# A nanobody against a Corynebacterium YbjN domain-containing protein

The surface this nanobody covered on its target, a YbjN domain-containing protein from Corynebacterium, was a set of strands and their adjoining loops, with aromatic side chains lying among charged ones. All structures were predicted, and each effect came from comparing computed interfaces, with nothing measured.

Target sequence: MPELNAVTYARVKDALASVDVELEDIDFPDVGHARLNNIDTFIAVLDNQSVIVRAEYPLESLEGPWFAACNHFNARLHGVKAVVATSGDTHGLRTESEFPVSAYMSDAQLQESLEIRIDLVLAGMKALQDLGKK

Starting nanobody: QVQLQESGGGLVQPGGSLRLSCAASGTILPEVGMGWYRQAPGKERELVASIFMGRYTKYAESVEGRFTISRDNVKNTLYLQMNSLKPEDTAMYYCRDLVSKSWGQGTQVTVSS

In silico complex, binder last:
Amino acid sequence: MPELNAVTYARVKDALASVDVELEDIDFPDVGHARLNNIDTFIAVLDNQSVIVRAEYPLESLEGPWFAACNHFNARLHGVKAVVATSGDTHGLRTESEFPVSAYMSDAQLQESLEIRIDLVLAGMKALQDLGKK
Amino acid sequence: QVQLQESGGGLVQPGGSLRLSCAASGTILPEVGMGWYRQAPGKERELVASIFMGRYTKYAESVEGRFTISRDNVKNTLYLQMNSLKPEDTAMYYCRDLVSKSWGQGTQVTVSS
């Protein structure tokens, strides 16, 4: 049986490097950034609790059905959420997924969880963009 | 590109308080991460406090318990509440967007009798 170990940021980086995803450290502990399919993607390891995978994509304006698209998305999908995020005059689309790690994970479990969540947030972002163009 | 404008620096006596503000514009990723850095004369610029995803914070050991970072997403403004100020806190304080790595112009904080 594979050994279960605490999930650390170092293990997350190693798992993603094995599939040619190189996380760039930011000036905040246990958070990495990569630009995947031209989408800013962030992975945060929260001590003993969870890993958060978040994608963000800029919006030039709130013109369009972005809120309705996010609501439609959230009503129909599991394991990932979508929101319109704003701060002052800046706007963006955000998809986010989280998985718990308090029970530890094997390398294989960690790898699979990361790949599933990255796929969810990126495919979700693309679907959200397509819905909002209508 | 992100544009950052700090304010709120000034001269204060030891034990006093100041609140720094950083107005951000052009930022497309509103809750990703921002931080405050400082540089005293003859020293390297150092992290003072950072905030990620609107809630996860890190503080330099020398300021923990005295300084509080926060963000107002309605105003797109980052704050640093500085209490119990010491002469050692004298520095130029800079705001930074942690993703674009952009810097503000800085605001001077001077703690002196």

Residues are numbered sequentially along each chain, without an antibody numbering scheme. Each design was compared with the parent sequence, the best obtained up to that point.

## The binding loops and their footholds

G to A at position 26, in CDR1, was predicted to be tolerated, with little change in rank. Glycine had only grazed the target's T90, and alanine found no lasting partner. Small gains elsewhere, including binder P30 against target T90 and H91, brought no clear benefit, so the parent sequence stayed.

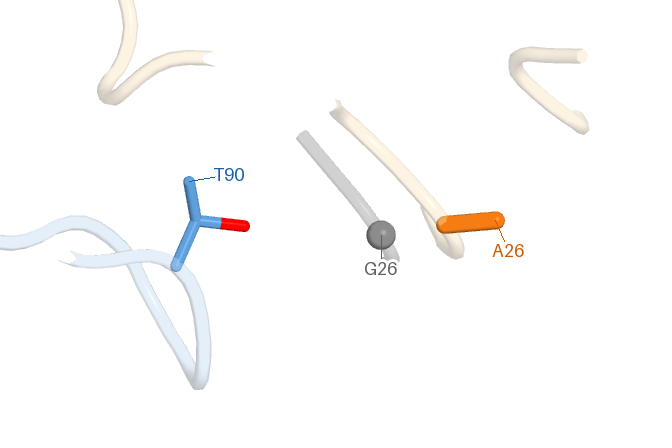
G to A at position 26 beside target T90, with the old side chain gray, the new one orange and target residues blue. Here and below, any dashes link polar atoms that lie close in one sampled model; the text goes by what most predictions agree on, which may be fewer bonds.

I to L at position 28, together with V to G at position 99, ranked worse. In CDR1, I28 had lightly brushed target P58 and T90, while V99 in CDR3 had rested on target F42. No reliable binding arrangement emerged, and the loss could not be assigned to either substitution.

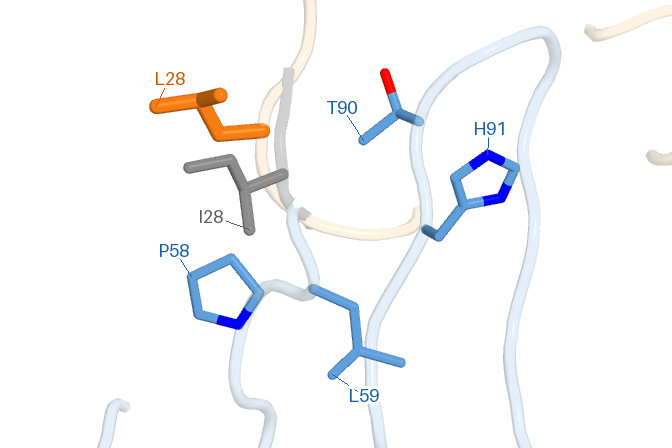
I to L at position 28, with target P58, L59, T90 and H91.

K to P at position 58, in CDR2, was predicted to be damaging. Lysine had lain against target F28 and P29, and with proline the complex could not be placed with confidence. Proline restricts the backbone and lacks an amide hydrogen, which may have disturbed this part of the binder.

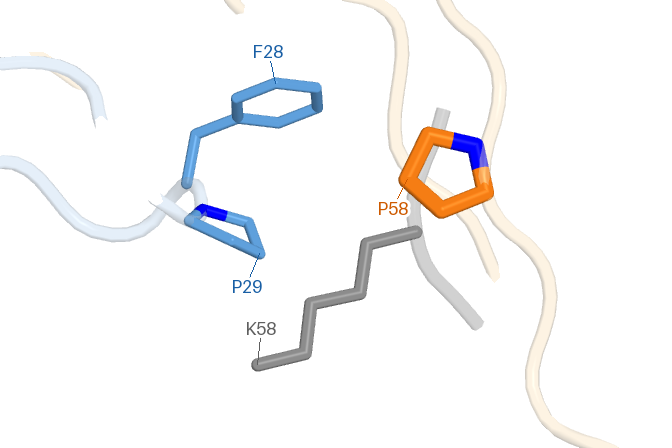
K to P at position 58, with target F28 and P29.

Computed binding also went down with S to K at position 50. This CDR2 serine had sat at the edge of contact with target D27 and F28. Although lysine might seem to suit a nearby aspartate, the prediction gave no dependable complex, perhaps because the long side chain lacked room.

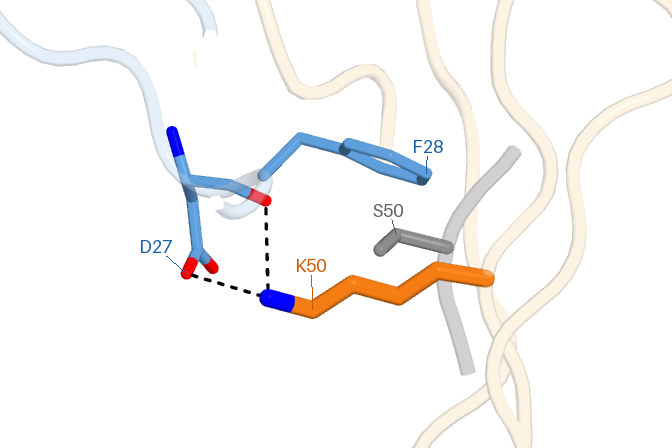
S to K at position 50, with target D27 and F28.

V to A at position 99 was inferior by the score. Valine's branched side chain had covered part of target F42, and alanine left the docking uncertain. Both designs that shrank this residue had lost ground, suggesting that the aromatic ring needed a nonpolar partner of some bulk.

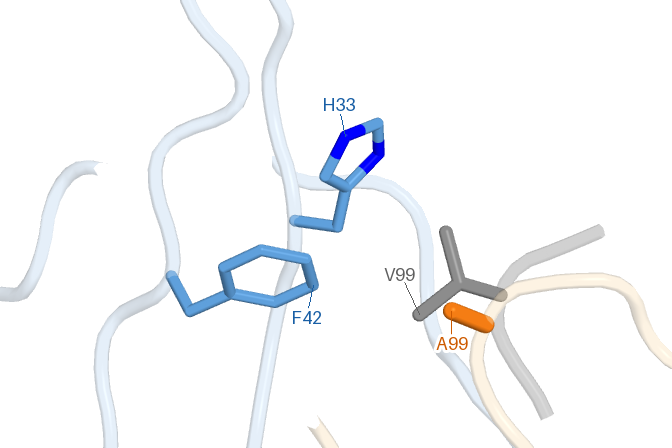
V to A at position 99, with target H33 and F42.

## CDR1 and the loop around target S87

I to W at position 28 was predicted to be advantageous. Where isoleucine had hardly reached target P58 and T90, the broad indole ring settled against target S87, plausibly filling open space. In CDR2, binder S50 gained contact with target F28 as binder K58 lost it. This design became the parent sequence.

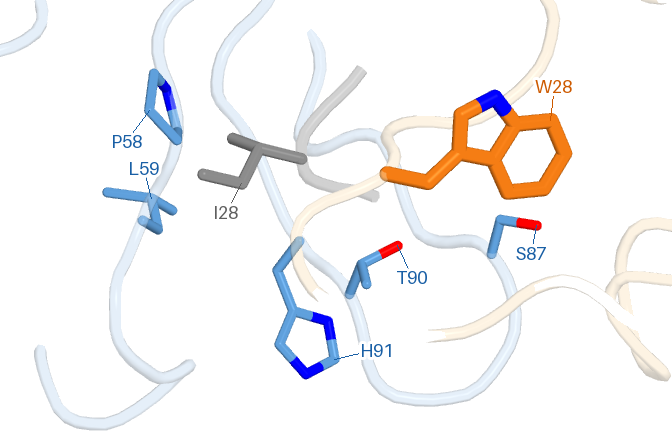
I to W at position 28, with target P58, L59, S87, T90 and H91.

W to Y at position 28 then ranked about the same. Tyrosine kept the contact with target S87, reached P58, T90, H91 and G92, and formed a hydrogen bond to target E56. The wider contact brought no evident advantage, and tryptophan was retained.

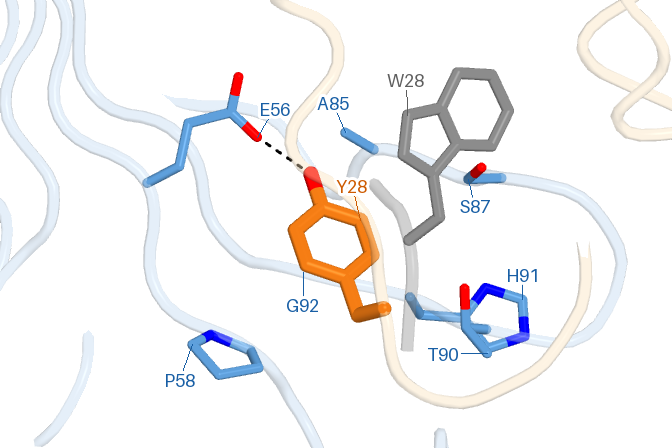
W to Y at position 28, with target E56, P58, A85, S87, T90, H91 and G92.

## Around the target's D27 and F28

With K to S at position 58, computed binding went up. Lysine had by now touched only target P29, whereas serine met both F28 and P29. Binder S50 traded its packing on target F28 for a hydrogen bond to the backbone of target D27, and binder L98 and V99 reached target I26 and H33, respectively. Removing the long, charged chain may have let the target loop sit closer. Serine was carried forward.

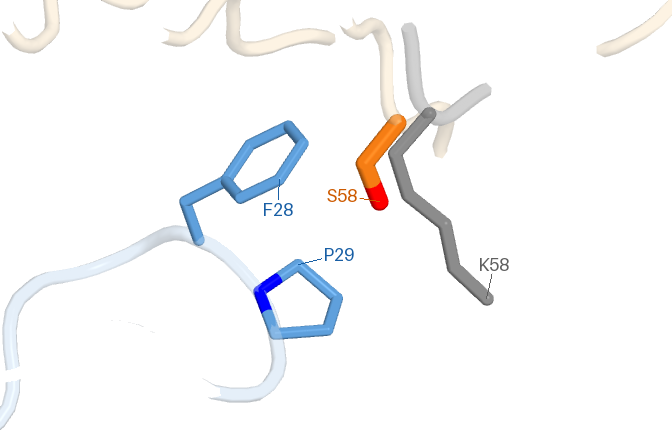
K to S at position 58, with target F28 and P29.

The design combining I to A at position 51 with Y to L at position 56 ranked worse. Both lay in CDR2. Position 51 remained marginal to target F28, and leucine met target F28 and L46 as tyrosine had. Neighboring contacts shifted, with binder L98 losing target I26. Lost aromatic surface or weaker support within the binder could have been responsible, but the substitutions were not tested separately.

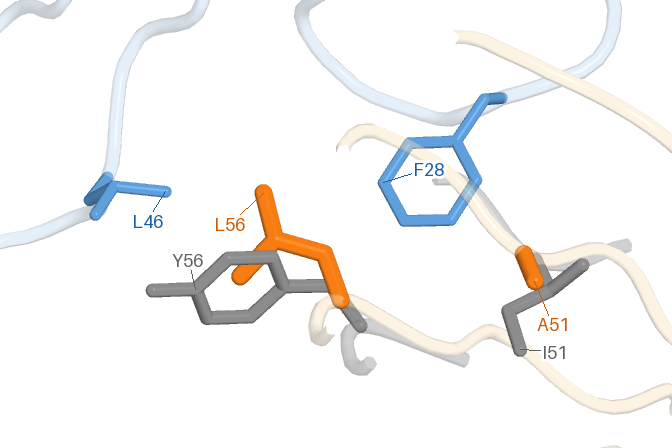
Y to L at position 56 and I to A at position 51, with target F28 and L46.

L to F at position 98, in CDR3, was predicted to be damaging. Both side chains lay against target I26 and D27, but binder V99 lost its contact with target H33. The rigid ring apparently added nothing useful and may have displaced its neighbor.

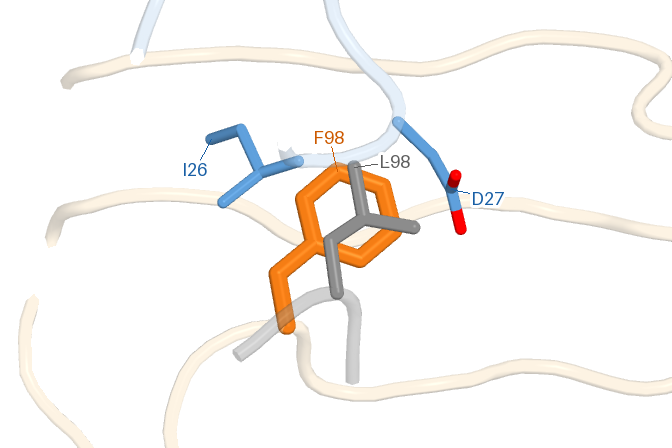
L to F at position 98, with target I26 and D27.

## The strand face and its bordering loops

V to W at position 32, in CDR1, was predicted to be neutral. Valine had touched target F42, while tryptophan spread over D40, F42 and E56 and donated a hydrogen bond to E56. The cost of covering acidic groups may have offset the added packing. Valine stayed.

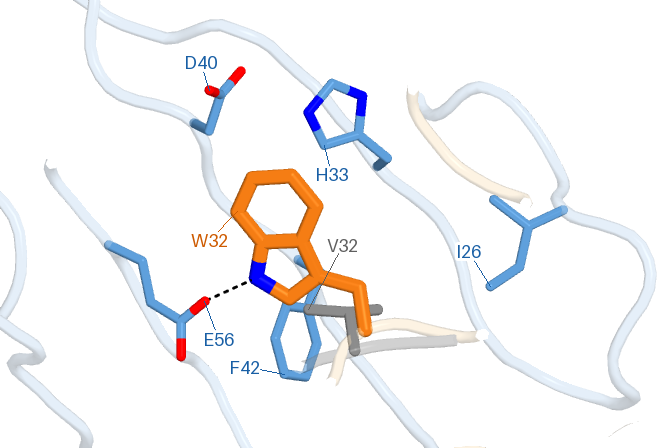
V to W at position 32, with target I26, H33, D40, F42 and E56.

S to I at position 58 was inferior by the score. Isoleucine kept target F28 and P29 as partners, but binder S50 lost its hydrogen bond to the target D27 backbone and returned to packing on F28. Binder K101 gained a hydrogen bond to the target D25 backbone. Branching close to the main chain may have unsettled the local fit.

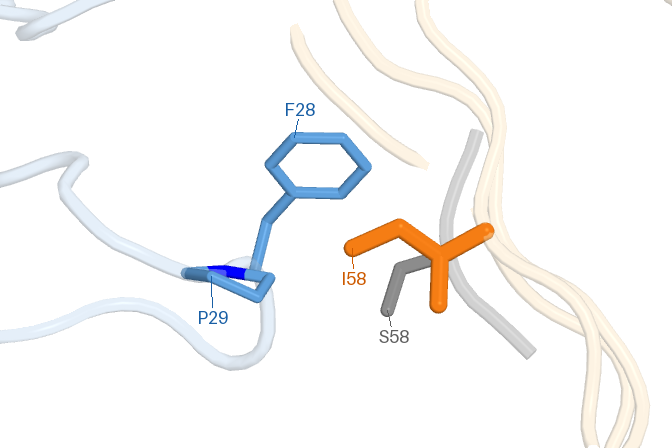
S to I at position 58, with target F28 and P29.

W to I at position 28, combined with M to R at position 53, ranked far worse. In the parent's model, W28 had spread across target E56, Y57, P58 and T90 to G92, and M53 in CDR2 had lain on target I52 and R54. No trustworthy complex was obtained. An arginine facing target R54 could be repelled, although this design did not separate the two effects.

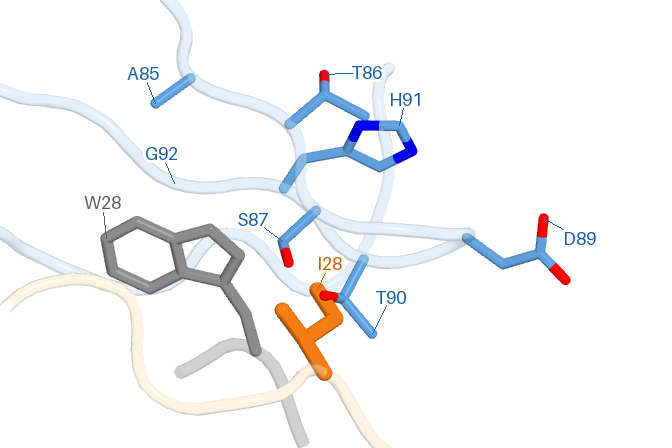
W to I at position 28, with the variant laid onto the earlier design's pose, beside target A85 to S87 and D89 to G92.

Computed binding went down sharply with F to L at position 52. This CDR2 phenylalanine had bridged target F28, V31 and A44, and leucine no longer reached A44. Binder Y56 also lost target F28, binder S58 lost target P29, and the hydrogen bond from binder S50 disappeared. The ring seemed to anchor the surrounding contacts.

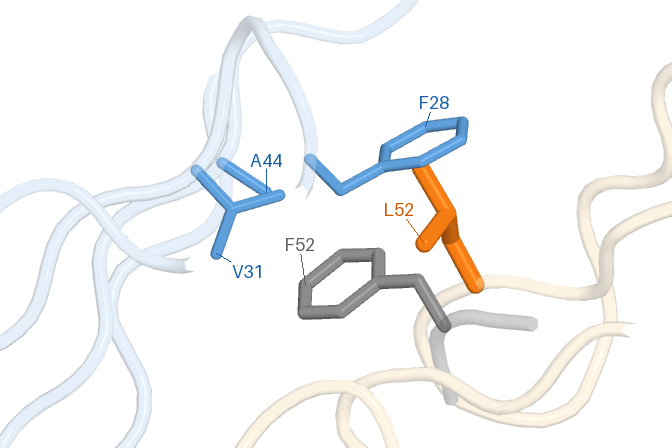
F to L at position 52, with target F28, V31 and A44.

P to L at position 30, together with S to Y at position 58, was superior by the score. In CDR1, proline had touched target F42, whereas leucine had no steady partner. Binder L29 now met target D40 and F42, and binder V32 reached target E56, though binder M53 lost target I52. Tyrosine kept target F28 and P29, offering them a flat ring. Either a freer CDR1 or aromatic packing might explain the gain, and both substitutions entered the parent sequence.

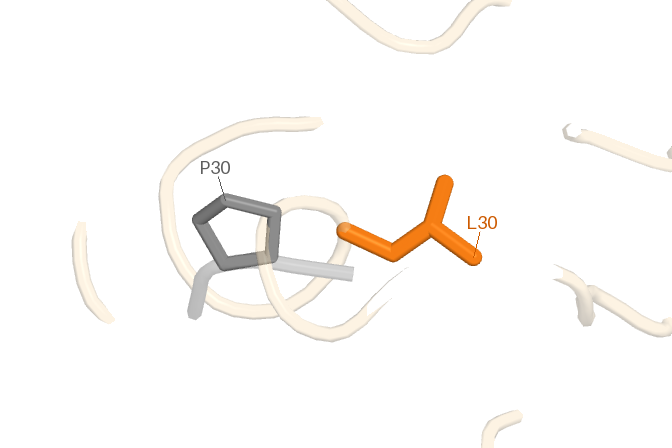
P to L at position 30, with the old binder laid onto the new pose and no target residue close enough to be drawn.

On this background, W to I at position 28 ranked better and was kept. Isoleucine gave up tryptophan's packing and hydrogen bond with target E56 but retained P58, A85 to S87 and T90 to G92. Binder N73, in the framework, gained hydrogen bonds to target S87 and the T86 backbone, so the smaller residue may have allowed a closer approach. Isoleucine had ranked below tryptophan in the starting sequence, which suggested that the preference depended on context. The result also cast suspicion on R53 in the earlier pair, although the backgrounds differed.

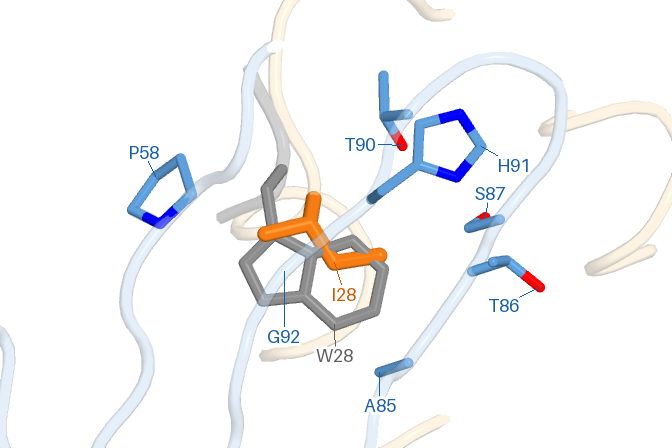
W to I at position 28, with target P58, A85, T86, S87, T90, H91 and G92.

## The whole interface

This design was the best overall. It ranked far better than the start and had a confidently predicted interface, yet differed only by P to L at position 30 and K to Y at position 58.

Final nanobody: QVQLQESGGGLVQPGGSLRLSCAASGTILLEVGMGWYRQAPGKERELVASIFMGRYTYYAESVEGRFTISRDNVKNTLYLQMNSLKPEDTAMYYCRDLVSKSWGQGTQVTVSS

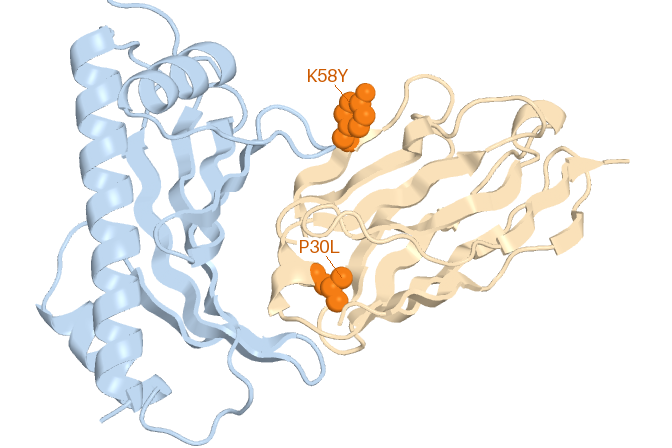
The final complex, with the target pale blue, the binder pale orange and side chains that differ from the start as orange spheres.

The predictions favored aromatic cover for target F28 from binder F52, Y56 and Y58, with the strongest evidence for F52. Target F42 was met by the nonpolar binder residues L29, V32 and V99, and target I26 by L98. Position 28 needed to fill the space between target P58 and the S87 loop, which isoleucine did better than tryptophan once L30 and Y58 were present.

Polar contacts surrounded this packing, though most were never varied. Binder R96 formed a salt bridge with target D27, binder K101 with target E24, and binder E31 with target R54 and R94, despite lying near target E56. Binder Y37 and S50 formed hydrogen bonds with target D27, and binder R71, N73 and N76 with target S87.

The predictions favored keeping position 50 small and avoiding leucine at 52, proline or isoleucine at 58, phenylalanine at 98, a residue smaller than valine at 99 and, less certainly, arginine at 53. Larger side chains that simply added contacts, even a hydrogen bond to target E56, did not reliably improve predicted binding.